Mutating a minibinder against a DinB-like domain-containing protein

A helical tryptophan was the most distinctive residue of this site on the target, a DinB-like domain-containing protein. The starting 63-residue minibinder laid its first helix against that ring, ran a loop along a target strand, and rested its second helix on further aromatic side chains. All structures and outcomes here came from computed predictions, and no affinity was measured.

Target sequence: MKKVQASSLLETLQTDTRHLLLKLARLQQLPANRLVQQPGPGRWSVAQVIEHLNTYGRYYLPKLQAAINNAGHTPTEWFVPGWLGGYFTNSMMPKPDGTIGNKMKTLKGHNPAPDIDAGKALHEFEQQEILLLQLLDKAGEVNINRIRIPISIAPFIKLKMGDVFSFIIAHHQRHFVQIENIIG

Starting binder: QLTQEEVDRIVDAIVEMLKDPDNVEIDNGGKPLTEAEKRKTARRIHRGVRRMPYPGEVDDDDQ

Backbone model:
């Protein structure tokens, strides 16, 4: 993989996260019934998409924070994206035409009851994004190319911290395209 | 929807990357993964990227 400046990667990710916070602020202005309305059978509401993102932050943010807090002052000039980290990131990104690629067919036959508190879900995601910005800032002082973070779907596999930041934010961006399609 | 051939190519690529310590670190209690375990893991990784674990189990579709 082609190396990039660590500072440039972190700055890009911070910019992306700030853009997502602006989009979130607009969602928070919508009535609660719009946020919990499912667009169709087996399709997620905005609140459900946000809660899905919250489950990733609940796993990754404490691990990122602990890894940064335990690291010495070890900044790196260069980051070399790992192939598997790139696979996660690219799989999360929407296609250039605004569609979502790499879909998996799942067996899903029921609509869950609207039992999500949309206000709480969006507030939690807001707090996660604010923490993520703080962690991205602190990450400039550690070696994001060497520090390893376990991935939630297979915790015995650890990826570079820079790759974990990258796919978390790509995952946010992918689902915000989904959210925008719901709101229409 | 991906064809089985496309899934197999993705899984093969993930298996190869699981062998590369510069890409991933494996902490399996000191035991290396067998080739069968790597393939099972690669399939789980591929599926997990697309899965929506809560609420609901259906990813967004192309509609």
């Amino acid at each position: 993989m082609k190396k990039v400046q660590a500072s440039s990667l972190l700055e890009t990710l911070q910019t992306d996260t700030r853009h997502l916070l602006l989009k979130l602020a607009r969602l928070q202005q919508l009535p609660a019934n719009r946020l919990v309305q499912q667009p169709g059978p087996g399709r997620w509401s905005v609140a459900q998409v946000i809660e899905h993102l919250n489950t990733y932050g609940r796993y990754y943010l404490p691990k990122l924070q602990a890894a940064i807090n335990n690291a010495g002052h070890t900044p790196t000039e260069w980051f070399v994206p790992g192939w598997l980290g790139g696979y996660f990131t690219n799989s999360m990104m929407p296609k250039p035409d605004g569609t979502i690629g790499n879909k998996m067919k799942t067996l899903k036959g029921h609509n869950p009851a609207p039992d999500i508190d949309a206000g709480k879900a969006l507030h939690e995601f807001e707090q996660q994004e604010i923490l993520l910005l703080q962690l991205l800032d602190k990450a400039g002082e550690v070696n994001i190319n060497r520090i390893r973070i376990p991935i939630s779907i297979a915790p015995f596999i650890k990826l570079k911290m820079g790759d974990v930041f990258s796919f978390i934010i790509a995952h946010h961006q992918r689902h915000f395209v989904q959210i925008e399609n719901i709101i229409g | 929807q991906l064809t089985q051939e496309e899934v197999d190519r993705i899984v093969d690529a993930i298996v190869e990357m699981l062998k590369d310590p510069d890409n991933v670190e494996i902490d399996n209690g000191g035991k290396p993964l067998t080739e069968a375990e790597k393939r099972k893991t690669a399939r789980r990784i591929h599926r997990g990227v697309r899965r929506m674990p809560y609420p609901g189990e259906v990813d967004d579709d192309d509609q």

Each mutant of the binder was built on, and compared with, the best design so far, called the baseline.

With Val58Gln, predicted binding came out about equal to the baseline, which stayed. This loop valine had only grazed target Gly42 and Trp44, and glutamine found no lasting partner as the pose shifted, so there was probably little to lose.

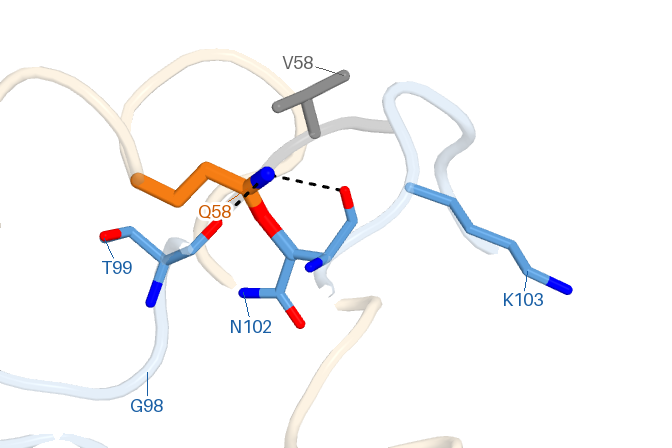
Val58Gln near target Asn102 and Lys103, with the old binder laid onto the new pose, the old side chain gray, the new one orange and target residues blue. These views use one predicted model apiece and draw its polar contacts as dashes; some don't hold up in repeat predictions, and the text doesn't count them.

Leu2Phe with Ile26Leu produced weaker predicted binding and was dropped. Of these binder loop residues, Leu2 had no steady contact and Ile26 only brushed target Phe156. The mutant could not be placed reliably, and those sparse contacts did not explain why.

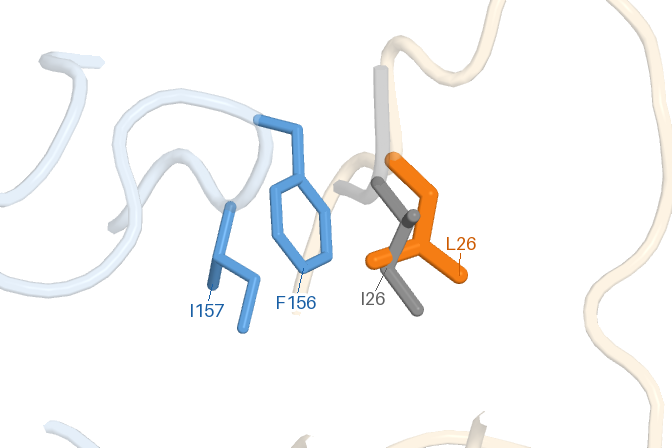
Ile26Leu beside target Phe156 and Ile157.

When Asn23Tyr and Asp59Leu were made, computed affinity slipped, and the baseline stood. In the binder's loops, Asn23 had lain against target Gly82 and Trp83, hydrogen bonding to the tryptophan's backbone, while Asp59 hardly reached target Thr106. No dependable pose emerged. Tyrosine may have been too bulky so close to the backbone, though neither mutation was tested alone.

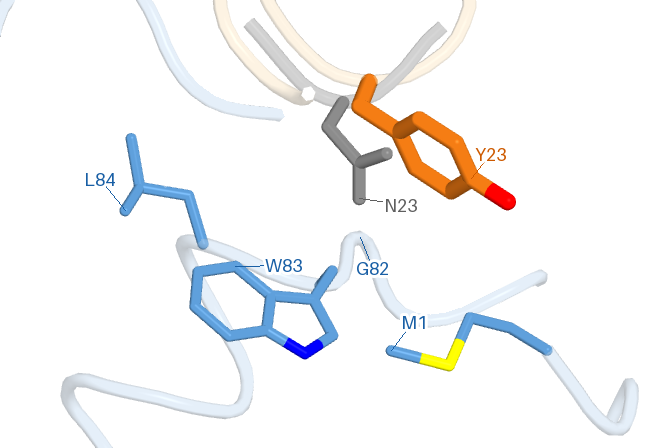
Asn23Tyr beside target Gly82, Trp83 and Leu84.

With Thr41Asp and Arg50Lys in place, the binder was predicted to underperform the baseline, so neither was kept. In the second helix, Thr41 had rested on target Phe156 and Arg50 on target Lys103. The mutant's pose was uncertain, but a carboxylate against an aromatic face was one plausible cost.

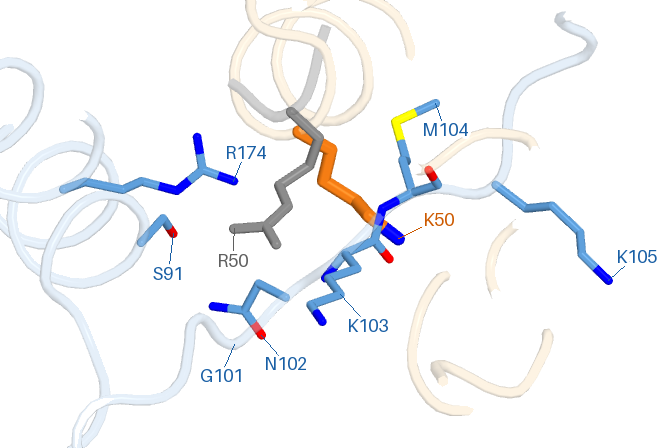
Arg50Lys near target Lys103, Met104 and Lys105, with the mutant laid onto the earlier design's pose.

For Asn23Ser with Asp61Leu, the prediction was much stronger binding, and this became the baseline. Serine kept the loop's contacts with target Gly82 and Trp83 and hydrogen bonded to the backbones of both Trp83 and Leu84. The pose shifted: binder Met17 reached target Leu84 and Tyr87, and binder Asp22 gained a backbone hydrogen bond to target Arg148, while binder Ile10, Ala13 and Ile14 lost some packing. Position 61 had no steady contact before or after, so the short hydroxyl side chain was the likelier cause, although it was not isolated.

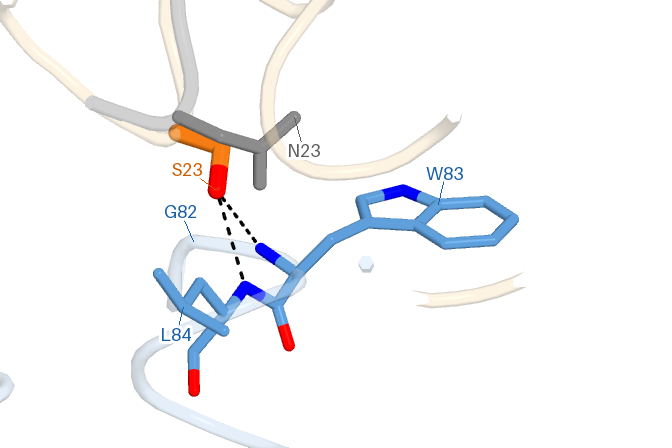
Asn23Ser beside target Gly82, Trp83 and Leu84.

With Ile14Phe and Arg51Val, modelled binding came out far weaker, and both were discarded. Ile14 in the first helix had leaned on target Tyr87, and Arg51 in the second on target Met104 and Lys105. Without a trustworthy new pose, crowding by phenylalanine and valine's shorter reach both remained guesses.

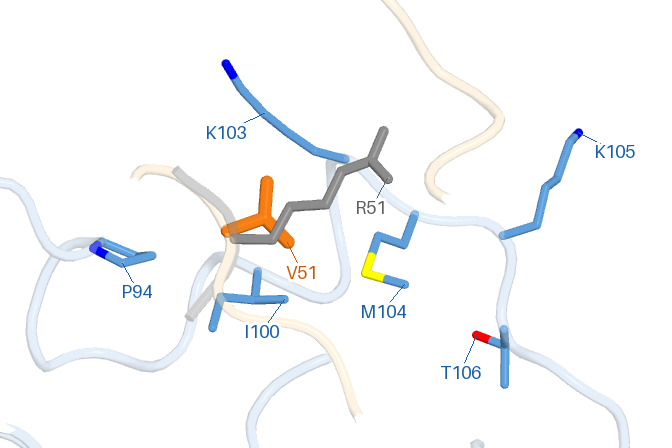
Arg51Val near target Lys103, Met104 and Lys105.

Ile14Gly with Met52Ile produced a large drop in predicted binding and was not kept. Glycine removed the side chain that met target Tyr87. Met52, in the binder's second helix, had nestled against target Tyr56 and Met92, with a backbone hydrogen bond to His175. The mutant had no reliable pose; glycine may have loosened its helix, or branched isoleucine may have fitted poorly where flexible methionine had sat.

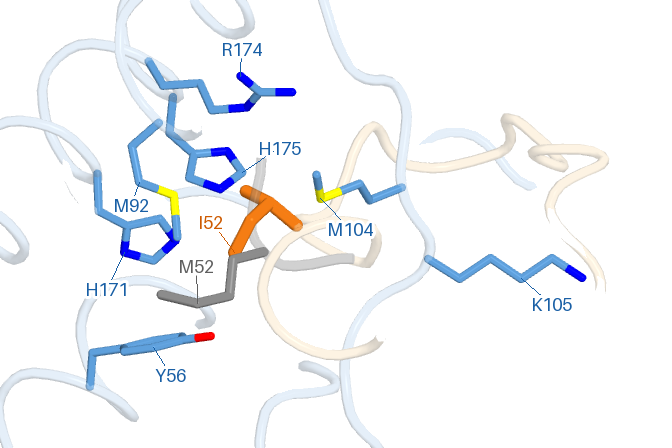
Met52Ile among target Tyr56, Met92 and His175.

When Thr41Ile and Arg51Lys were made in the second helix, predicted affinity fell steeply, leaving the baseline unchanged. Isoleucine still touched target Phe156, but lysine traded target Met104 and Lys105 for Leu107. Binder Asp27 also lost its salt bridge to target Lys158, which may have mattered, though neither mutation could be singled out.

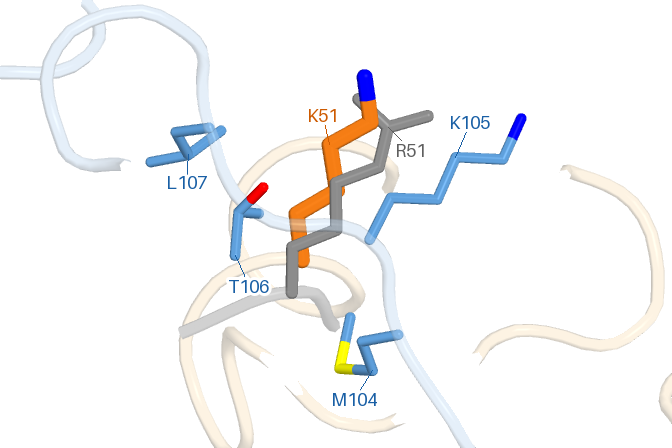
Arg51Lys near target Met104, Lys105 and Leu107.

With Met17Ala and Gly56Leu in place, the binder was predicted to outbind the baseline and replaced it. Alanine in the first helix touched only target Trp83, giving up Leu84 and Tyr87, and the loop leucine skimmed target Lys105 and Thr106. In the shifted pose, binder Ile10 regained target Tyr87 and binder Ala13 and Ile14 regained target Trp83, while binder Ser23 lost its packing. A smaller side chain perhaps let the helix settle against the rings, but the credit belonged to the pair.

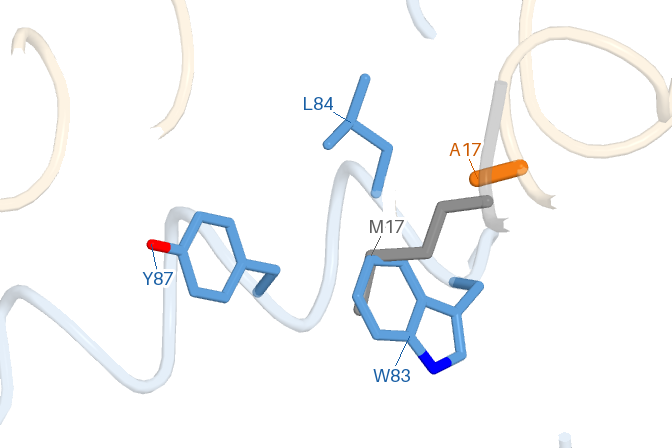
Met17Ala beside target Trp83, Leu84 and Tyr87.

Asp22Tyr with Ile26Leu produced far weaker computed binding and was rejected. Tyrosine gave up the loop's salt bridge to target Lys160, while leucine still met target Ile157 and binder Thr41 lost contact with it. Either the missing charge or leucine's different branching could have contributed, and Ile26Leu had now appeared in two losing pairs.

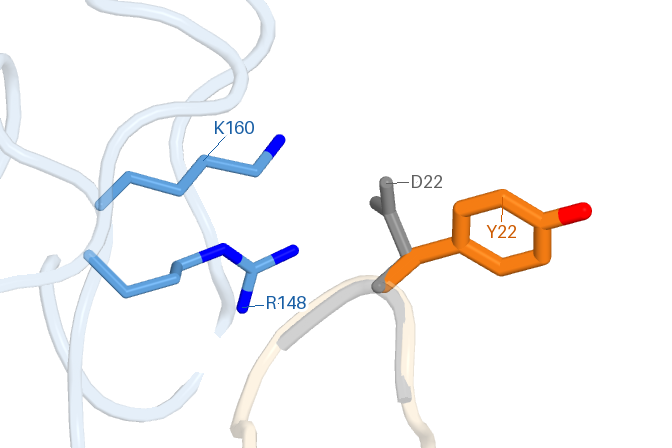
Asp22Tyr near target Arg148 and Lys160.

When Glu25Arg and Thr41Ser were made, predicted affinity was preserved, and the baseline stayed. Arginine brought a like charge near target Arg148 but kept the loop's backbone hydrogen bond with target Lys158, suggesting that the main chain mattered more than charge here. Serine held on to target Phe156 and let go of Ile157.

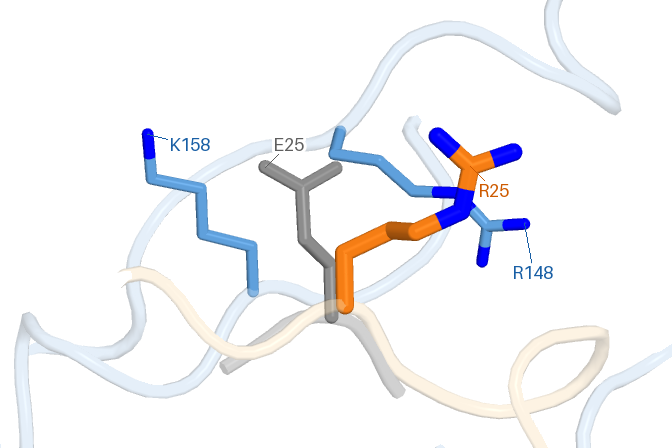
Glu25Arg near target Arg148 and Lys158.

With Leu33Tyr in place, the binder was expected to underperform the baseline, so leucine remained. The loop tyrosine still lay against target Phe156, but binder Ile26 and Thr41 both lost target Ile157. The larger ring probably disturbed the packing around it.

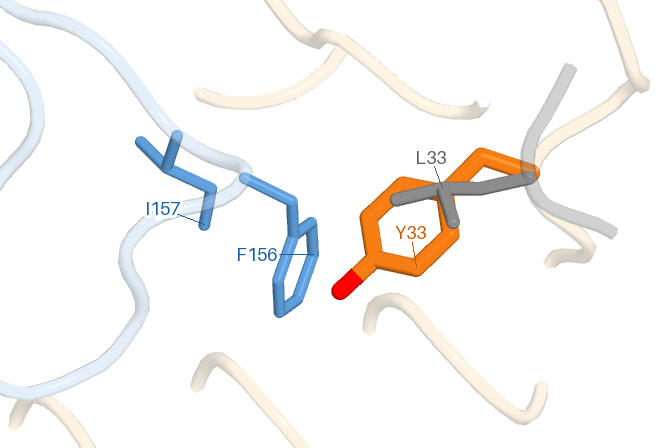
Leu33Tyr beside target Phe156 and Ile157.

For Asp27Tyr, the prediction was greatly weakened binding, and aspartate was retained. The loop's backbone hydrogen bond with target Phe156 survived, but the salt bridge to target Lys158 became simple packing. The pose moved, costing binder Glu25 its packing against that lysine and binder Ile45 its contact with target Ile153. As a single mutation, this was good evidence that the charge pair helped anchor the loop.

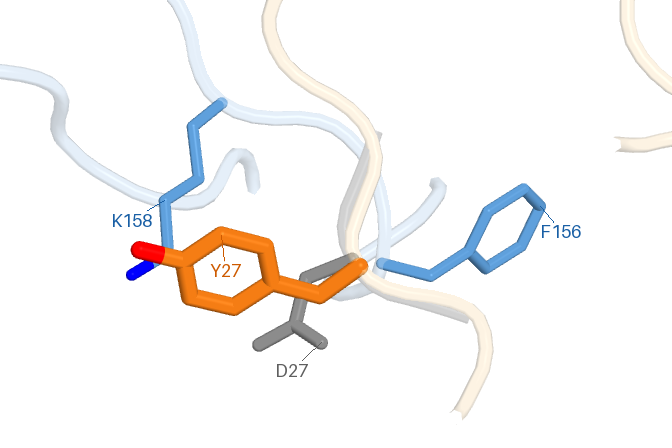
Asp27Tyr beside target Phe156 and Lys158.

With Pro53Ala, predicted binding came out stronger, giving a new baseline. At the end of the second helix, alanine kept proline's contacts with target Met92 and Arg174 and added a backbone hydrogen bond to that arginine, which binder Tyr54 now also hydrogen bonded. Binder Arg44 picked up target Ile153 and Ala154 as binder Ile45 released the former. Removing the proline ring likely freed the backbone to take a better position.

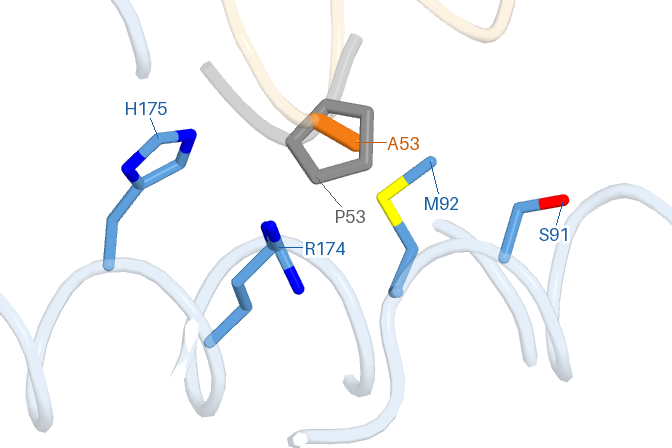
Pro53Ala near target Met92 and Arg174.

Ala13Gly with Glu25Met produced essentially unaltered predicted binding and was not adopted. Glycine in the first helix scarcely reached target Trp83. Methionine reproduced glutamate's contacts with target Arg148 and Lys158, including the backbone hydrogen bond, again suggesting that position 25 needed no particular charge.

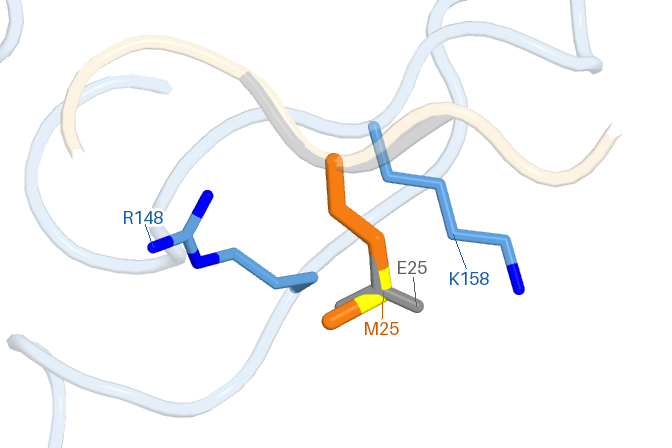
Glu25Met near target Arg148 and Lys158.

When Pro55Met and Leu56Ser were made, modelled affinity held level, and the baseline was kept. In the binder's tail, proline had sat against target Trp44, His52 and His175, and leucine by then against target Arg43 and Trp44. Their replacements made only glancing contacts, but binder Tyr54 moved from target Arg174 to Trp44 and Met104, possibly compensating.

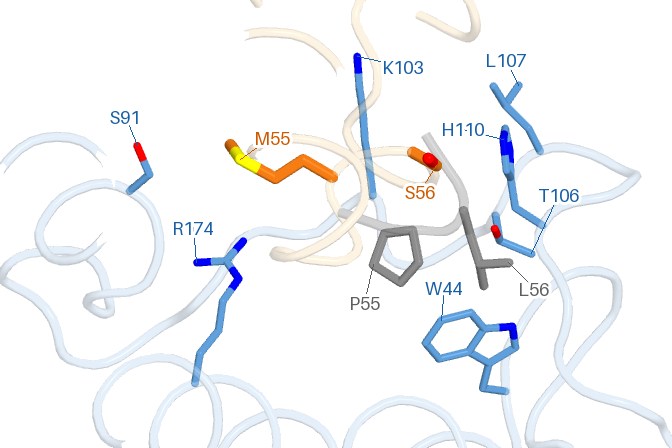
Pro55Met and Leu56Ser near target Trp44, Leu107 and Arg174.

With Asp22Lys in place, the binder was predicted to match the baseline, which stayed. The loop lost its salt bridge to target Lys160 and its backbone hydrogen bond to target Arg148, while binder Val24 gained target Leu159. That salt bridge therefore looked dispensable, pointing to Ile26Leu or the tyrosine itself in the earlier Asp22Tyr pair.

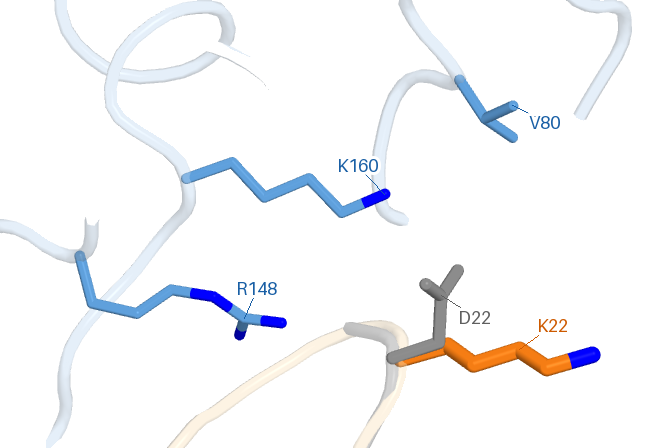
Asp22Lys near target Arg148 and Lys160.

The best design overall carried Met17Ala, Asn23Ser, Pro53Ala, Gly56Leu and Asp61Leu. It was predicted to bind far better than the start, with a confidently modelled interface.

Final binder: QLTQEEVDRIVDAIVEALKDPDSVEIDNGGKPLTEAEKRKTARRIHRGVRRMAYPLEVDDLDQ

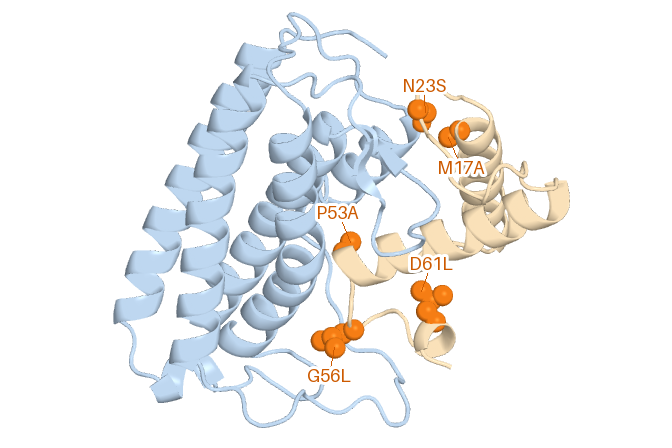
The final complex, with the target pale blue, the binder pale orange and side chains that differ from the start as orange spheres.

The predictions favored compact hydrophobic packing around the target's aromatics. Binder Ile10, Ala13, Ile14 and Ala17 covered target Trp83 and Tyr87, binder Ile45 and Val49 met target Phe88, and binder Met52 reached in among target Tyr56, Met92 and Phe167. Small side chains were preferred at binder positions 17, 23 and 53, with serine's hydroxyl suiting 23, though only Ala53 was tested alone. Along target Phe156 to Lys158, the favored binder paired its backbone through positions 25 and 27, offered an acidic side chain at 27, and kept leucine at 33.

Binder positions 22, 25, 55, 56 and 58 tolerated at least some change. The clearest things to avoid were tyrosines at 27 and 33. On the weaker evidence of paired mutations, the predictions also favored keeping the binder's Ile14, Ile26, Arg51 and Met52, avoiding bulk at 23, and using threonine or serine at 41.